The target is a nuclear transport factor 2 family protein from Streptomyces, possibly one domain of it: MTLDFSSVIDLPPMTVPLDEYVQVLGQAFAPFSATHHTITGHVIEIDGDRATLHAHVRAEHWVPTERAGGGPDRWLVIGFYDNEAIRTPQGWRLSSVKLTATHQENAHLPGPAPVT

The starting binder is a nanobody: QVQLQESGGGLVQAGGSLRLSCAASGRSISDYGVGWFRQAPGKEREFVATIGSWVPITYYTDSVKGRFTISRDNAKNTVYLQMNSLKPDDTAVYYCAARRGIFGPFYREKYADYWGQGTQVTVSS

Modelled complex:
């Protein structure tokens, strides 16, 4: 499956196995003391063995106090998911996940280092 | 501030292996994503491999994928680049670089906050 988180992480789109993606997600959220992700406004289109999903996201992540360095501790991402799935003999499988961040607060917490 | 020192470079025949080390001091490397870059004579410095900070997400340039492995050992405050099946085209000065962040991986030099001094790798035919 293809992952595109380039709007929030300095990596190009990449292709990974689905099992690897699930494992990476679990590890990616482990550093946060709390998370709250709101996904709304789902538009799903099914065309035979392909499906697309578009949805709005408001994703909030809090870091432990020691990681915040005395500053704000919440990383906010506002944007959209544009995902794809394919039907296989074993059922539907995600084939593409894309996050487009349209607004962020405290992006320095997980992303590129602040310019000094 | 973190200080980075590369080691493990040298002369090796094509097909051989080397392991580069990027040892950190001053701060724990566990808070930093690390990237390896290389510069061959007369060429621009180019991205090789990166590993994230808390989550060990890895990414490789196409020409080294399957041959090079980046890893981290936070207890030793060190990031490694295992280079197998070396080719003459791998000859370069190898630099490690670091950036702070929870994920931390990066492939573009503009996101590097700290750089090591470099270690020479020479692959003979």
């Amino acid at each position: 499956m293809t992952l595109d988180f380039s709007s929030v992480i300095d990596l190009p789109p990449m292709t990974v196995p689905l099992d690897e993606y699930v494992q990476v997600l679990g590890q990616a959220f482990a550093p946060f003391s709390a998370t709250h992700h709101t996904i709304t406004g789902h538009v799903i289109e099914i065309d035979g063995d392909r499906a697309t999903l578009h949805a709005h996201v408001r994703a909030e992540h809090w870091v432990p106090t020691e990681r915040a360095g005395g500053g704000p501790d919440r990383w906010l991402v506002i944007g959209f998911y544009d995902n794809e799935a394919i039907r296989t003999p074993q059922g539907w499988r995600l084939s593409s996940v894309k996050l487009t961040a349209t607004h962020q607060e405290n992006a320095h917490l997980p992303g590129p280092a602040p310019v000094t | 501030q973190v200080q980075l020192q590369e080691s493990g470079g040298g002369l090796v025949q094509a097909g051989g292996s080397l392991r580069l080390s990027c040892a950190a001091s001053g701060r724990s490397i566990s808070d930093y994503g690390v990237g390896w870059f290389r510069q061959a004579p007369g060429k621009e410095r180019e991205f090789v491999a990166t590993i994230g900070s808390w989550v060990p997400i890895t990414y490789y340039t196409d020409s080294v994928k399957g041959r090079f492995t980046i890893s981290r050992d936070n207890a030793k405050n060190t990031v490694y680049l295992q280079m197998n099946s070396l080719k003459p085209d791998d000859t370069a000065v190898y630099y490690c670089a670091a950036r702070r962040g929870i994920f931390g991986p990066f492939y573009r030099e503009k996101y590097a906050d700290y750089w090591g001094q470099g270690t020479q790798v020479t692959v003979s035919s």

Both chains are numbered sequentially, without an antibody numbering scheme. The nanobody's CDR2 lies against the target's helical Val24, Gln27 and Ala28 and reaches Pro31. Its CDR3 spans the target's Ile9 to Pro12 loop, Phe32, Trp75 and Leu109, while Asp31 in CDR1 pairs with the target's Arg67. No experiment stands behind these structures or binding outcomes; all are predictions.

Problem: Is the V55I/G101P design expected to keep, gain or lose binding?

Solution: It is likely to lose a great deal. In the starting design, CDR2's Val55 rests on the target's Gln27 and Ala28, and CDR3's Gly101 grazes the target's Leu109. The variant cannot be placed reliably, so its contacts are unknown. Isoleucine adds bulk and proline restricts the backbone, and either could be responsible.

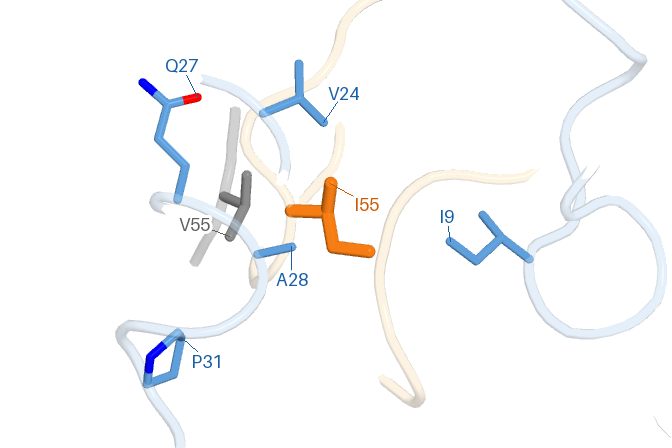
V55I near the target's Gln27 and Ala28, with the old side chain gray, the new one orange and target residues blue. Each close-up shows one of several predicted models, with close polar atoms joined by dashes; the text counts only contacts that most of the models share.

Problem: Is predicted binding lost with V55S/Y59R?

Solution: Yes, it declines sharply, and the model finds no dependable binding position. Val55 and Tyr59, both in CDR2, normally cover largely nonpolar surface, with Tyr59 on the target's Leu11 and Pro12. A small polar serine and a charged arginine may suit that surface poorly. The starting design remains the current lead.

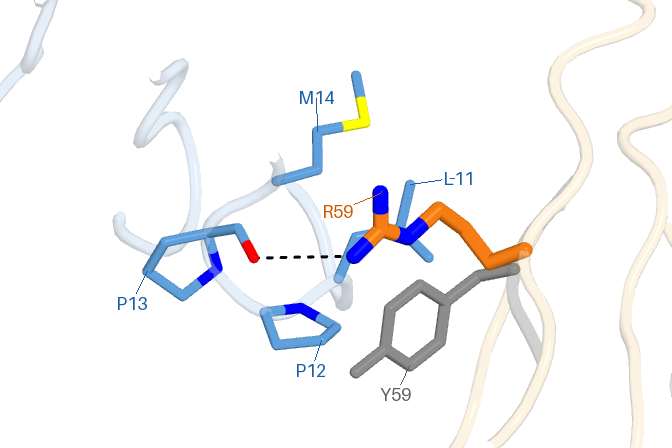
Y59R beside the target's Leu11, Pro12 and Met14.

Problem: What is the expected binding outcome of I57L?

Solution: Probably unchanged binding. At this CDR2 position, leucine touches the target's Val24 just as isoleucine does. The two are equally large and nonpolar, and their different branching seems to matter little here. The mutation is not kept.

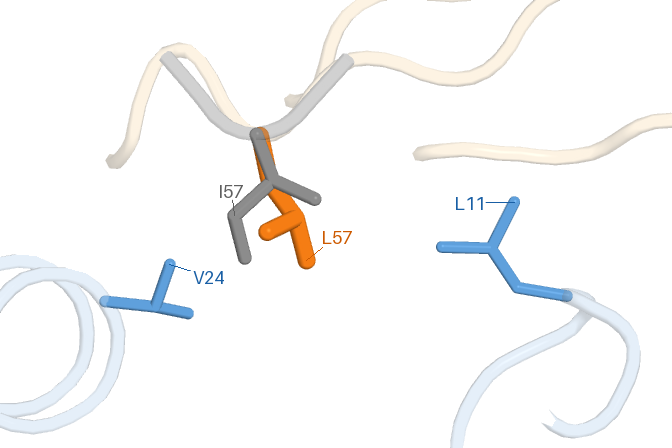
I57L near the target's Leu11 and Val24.

Problem: Does the model suggest that Y59F/I102Q favours binding or disfavours it?

Solution: Neither, it seems. Phe59 retains the target's Leu11 and Pro12 and adds Met14. In CDR3, Ile102 lies against the target's Phe32 and Leu109 and bonds to the Leu109 backbone. Gln102 exchanges all this for a hydrogen bond to the target's Trp75 and contact with Ala107. Gains and losses may cancel, and the current lead stands.

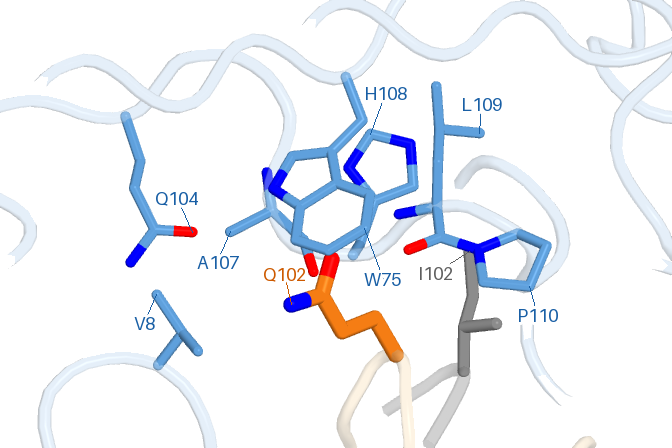
I102Q near the target's Trp75, Ala107 and Leu109, with the old binder laid onto the new pose.

Problem: With W54F/P105V, is the binder predicted to become less sticky toward the target?

Solution: No, it is about equally sticky. In CDR2, Phe54 meets the target's Pro31 and Arg67, as tryptophan does. In CDR3, Val105 keeps proline's contact with the target's Leu11 but lets go of Ile9. These nonpolar exchanges leave the interface much as it is, and the pair is set aside.

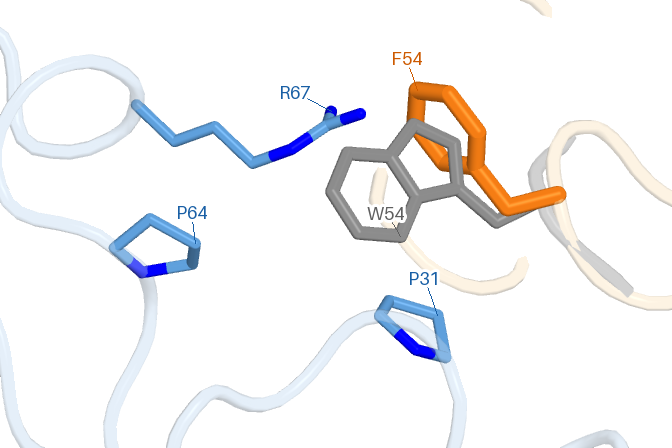
W54F beside the target's Pro31, Pro64 and Arg67.

Problem: Is W54F alone expected to keep, gain or lose binding?

Solution: It is likely to gain binding, and it becomes the current lead. Phe54 now reaches beyond the target's Pro31 and Arg67 to Phe32, Val63, Pro64 and Pro110, and the binder's Ser30 backbone bonds to Arg67. The smaller ring apparently settles more fully into this mostly nonpolar patch. It does not do so alongside P105V in the previous design, so the fit seems to depend on the rest of the binder.

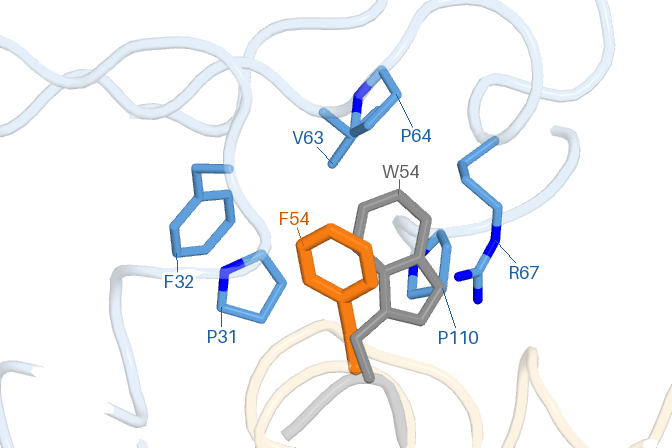
W54F among the target's Pro31, Phe32, Val63, Pro64, Arg67 and Pro110, with the old binder laid onto the new pose.

Problem: Is predicted binding lost with V55T/P56Q?

Solution: Yes, it declines. Val55 sits on the target's Ala28, whereas Thr55 meets Gln27 instead. Gln56, like the proline it replaces, only brushes that glutamine. The binder's Phe54 also loses the target's Pro64. Added polarity or the loss of proline's stiffness may unsettle CDR2, and the current lead is unchanged.

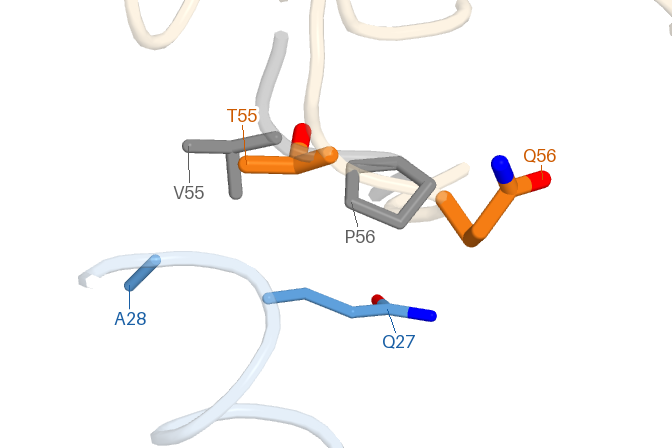
V55T/P56Q beside the target's Gln27 and Ala28, with the old binder laid onto the new pose.

Problem: What is the expected binding outcome of F103T/P105V?

Solution: Probably improved binding, so both mutations enter the current lead. In CDR3, Phe103 touches the target's Ile9 and Trp75, while Thr103 keeps only Ile9. Val105 stays on the target's Leu11, as proline does. Elsewhere, the binder's Val55 and Pro56 gain the target's Phe32 and Pro31, and its Arg100 bonds to the target's His108 backbone. Removing a bulky ring may let the loops settle closer, although neither mutation is tested alone.

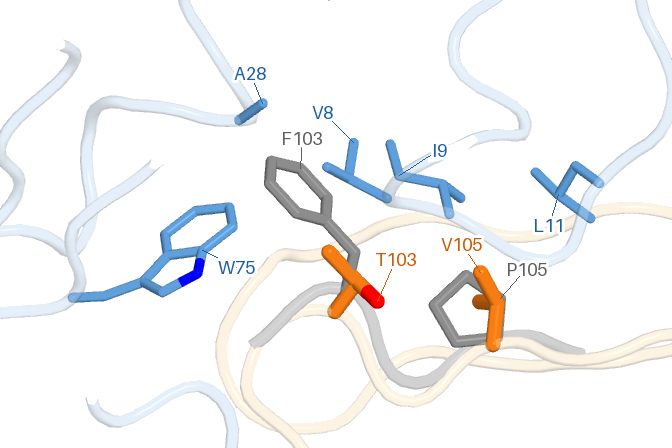
F103T/P105V near the target's Ile9, Leu11 and Trp75.

Problem: In the model, does I102F/R108S favour binding or disfavour it?

Solution: It strongly disfavours it, and neither mutation is kept. Phe102 still meets the target's Phe32 and Trp75, but of isoleucine's backbone bonds to the target's Ala107 and Leu109, only the latter survives. In CDR3, Ser108 hydrogen-bonds to the target's Asp10 but cannot reproduce arginine's salt bridge. Both crowding by the ring and the missing charge could contribute.

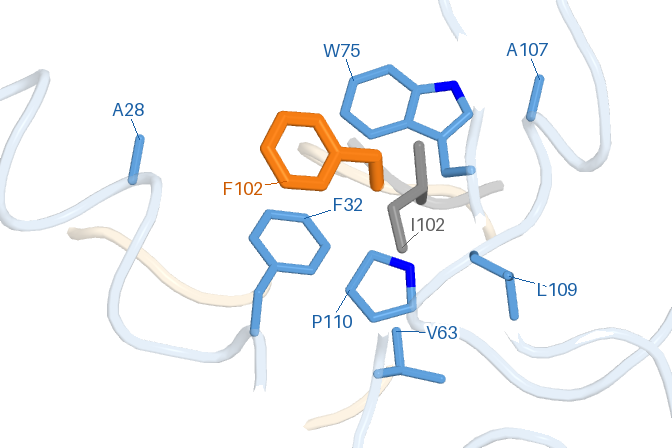
I102F among the target's Phe32, Trp75, Ala107, Leu109 and Pro110.

Problem: With F106W/R108P, is the binder predicted to become less sticky?

Solution: Yes, far less sticky, and no trustworthy complex emerges. In the current lead, which stays, CDR3's Phe106 and Arg108 both touch the target's Asp10. Proline has neither arginine's charge nor the backbone NH that can donate a hydrogen bond, so it plausibly weakens this anchor. The larger tryptophan may also play a part.

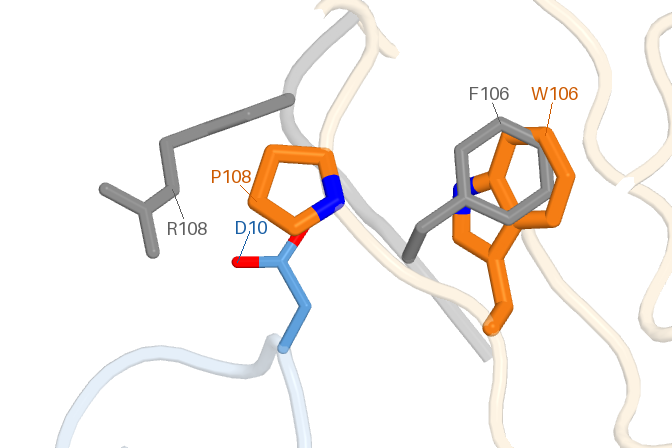
F106W/R108P around the target's Asp10, with the variant laid onto the earlier design's pose.

Problem: Is Y59F/V105A expected to keep, gain or lose binding?

Solution: It is likely to gain binding, and both mutations join the current lead. Phe59 covers the target's Leu11, Pro12 and Met14, as tyrosine by now does, but brings no hydroxyl to that nonpolar patch. Ala105 touches the target's Ile9 where valine touches Leu11. The binder's Ile57 also reaches Ile9, and its Thr103 bonds to the target's Val8 backbone. The smaller alanine may allow a closer approach, but the gain belongs to the pair.

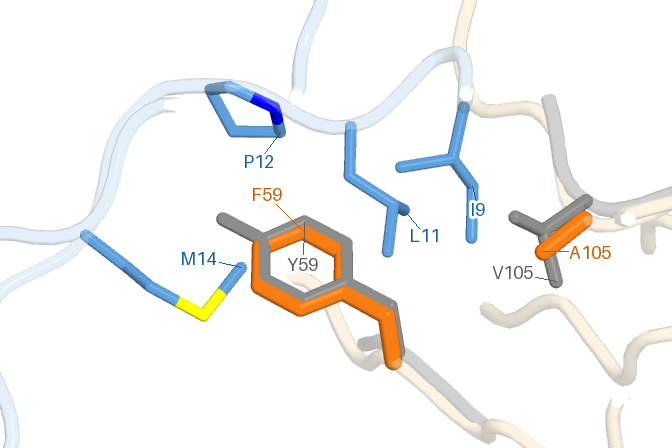
Y59F/V105A beside the target's Ile9, Leu11, Pro12 and Met14.

Problem: Is predicted binding lost with P56L/I102F?

Solution: Yes, it declines steeply, so the pair is dropped. Pro56 rests on the target's Gln27 and Pro31, while Leu56 only skims Gln27. Phe102 reaches toward the target's Ile9, Ala28 and Phe29, but again forfeits the backbone bond to Ala107. The binder's Phe54 loses the target's Phe32 as well. The ring's new contacts may come at the expense of the surrounding fit.

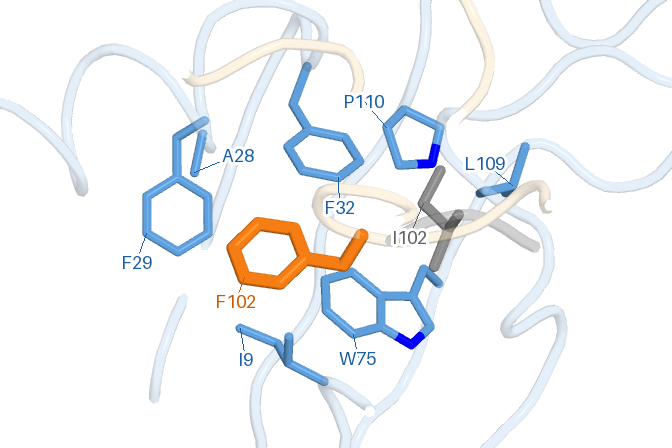
I102F among the target's Ile9, Ala28, Phe29, Phe32 and Trp75.

Problem: What is the expected binding outcome of S53Y/Y111N?

Solution: Probably much diminished binding, leaving the current lead in place. CDR2's Ser53 scarcely meets the target's Pro110, whereas Tyr53 lies against the target's Gly111 and bonds to its backbone. CDR3's Asn111 keeps tyrosine's contact with the target's Asp10 and adds a hydrogen bond. However, the binder's Ser30, Asp31 and Phe54 lose the target's Arg67, Pro110 and Pro31, respectively. The new bonds apparently fail to compensate for this displacement.

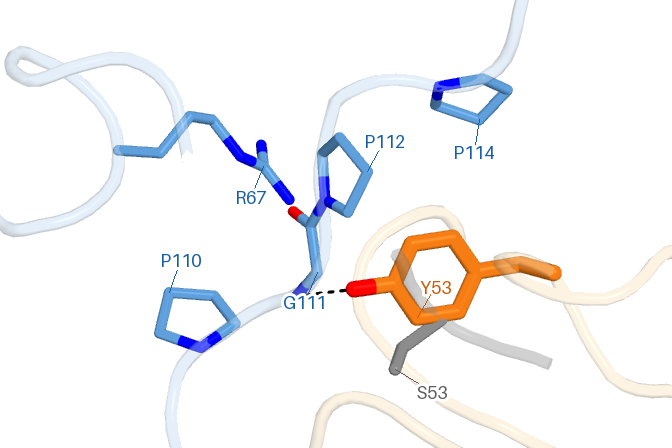
S53Y near the target's Pro110, Gly111 and Pro112.

Problem: Is R100L/T103Y predicted to favour binding or disfavour it?

Solution: It disfavours it heavily and is not adopted. CDR3's Arg100 hydrogen-bonds to the target's backbone at His108, Pro110 and Pro112. Leucine's side chain cannot do this and hardly reaches the target. Tyr103 gains the target's Ala28, Phe32 and Pro110 but gives up threonine's bond to Val8. The lost backbone anchors probably outweigh the ring's broader contact.

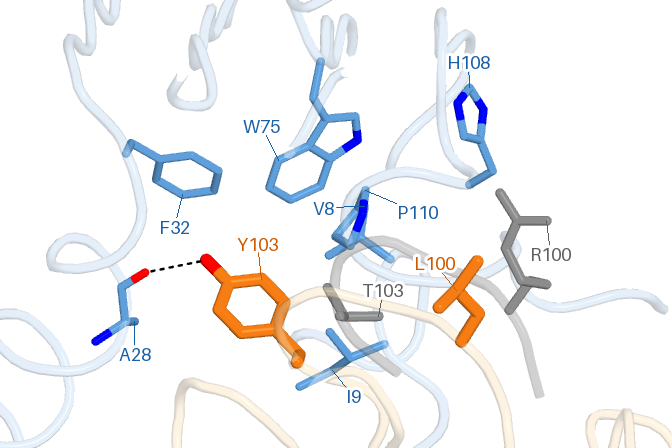
R100L/T103Y near the target's Val8, Ala28, Phe32, His108 and Pro110.

Problem: With T103I, is the binder predicted to become less sticky?

Solution: Yes, it is less sticky, so threonine stays. Both side chains touch the target's Ile9 and Trp75, but isoleucine has no hydroxyl to offer the Val8 backbone. The binder's Ala105 also loses the target's Ile9, and its Arg100 loses the target's His108. This single mutation suggests that threonine's small size, its hydroxyl or both help seat CDR3.

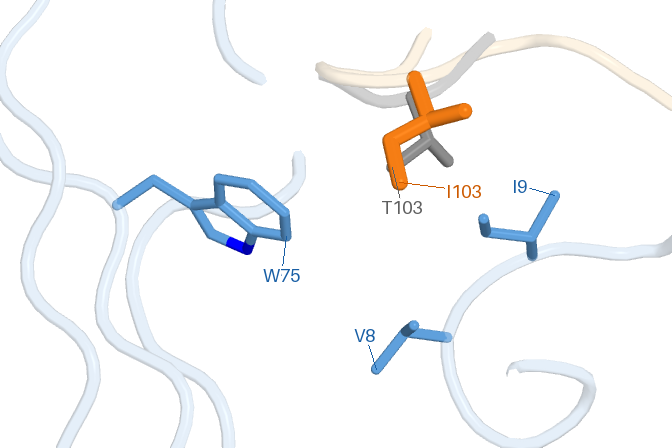
T103I beside the target's Val8, Ile9 and Trp75.

Problem: Is G101N/F106N expected to keep, gain or lose binding?

Solution: It is likely to lose much of it and is set aside. Gly101 lightly follows the target's Ala107 to Pro110 stretch, whereas Asn101 only brushes Pro112. Asn106 makes little of the contact that phenylalanine has with the target's Asp10. The binder's Arg100 also loses its bond to the target's His108. Glycine's compactness, the aromatic ring or both may be needed.

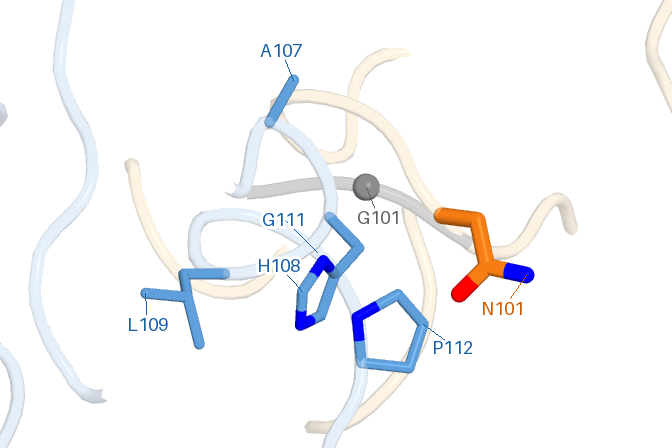
G101N near the target's Ala107, His108, Leu109 and Pro112.

The best design overall carries W54F/Y59F/F103T/P105A, has a confidently modelled interface and is predicted to bind far better than the start: QVQLQESGGGLVQAGGSLRLSCAASGRSISDYGVGWFRQAPGKEREFVATIGSFVPITFYTDSVKGRFTISRDNAKNTVYLQMNSLKPDDTAVYYCAARRGITGAFYREKYADYWGQGTQVTVSS

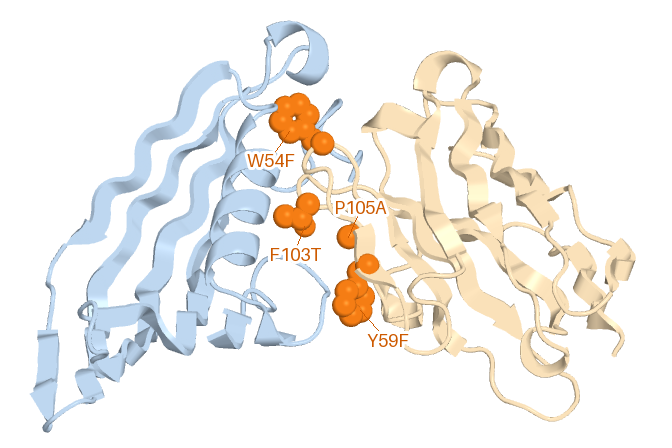
The whole final complex, with the target pale blue, the binder pale orange and side chains that differ from the start as orange spheres.

For this target, the predictions favour a largely nonpolar CDR2. Phe54 fills the patch around the target's Pro31, Phe32 and Val63, Val55 and Pro56 rest beside it, and Phe59 covers the target's Leu11, Pro12 and Met14. In CDR3, they favour a compact run of Gly101, Ile102, Thr103 and Ala105, with Arg100, Ile102 and Thr103 bonding to the target's backbone. The binder's Phe106, Tyr107, Arg108 and Tyr111 surround the target's Asp10, with Arg108 supplying the opposite charge, while its Asp31 pairs with the target's Arg67.

The predictions argue against polar replacements at binder positions 55 and 56, large rings at 53, 102 and 103, and replacing Arg100, Gly101 or Arg108. These warnings come from paired mutations, so individual blame is uncertain. The firmest preferences, each shown by a single mutation, are phenylalanine over tryptophan at 54 and threonine over isoleucine at 103.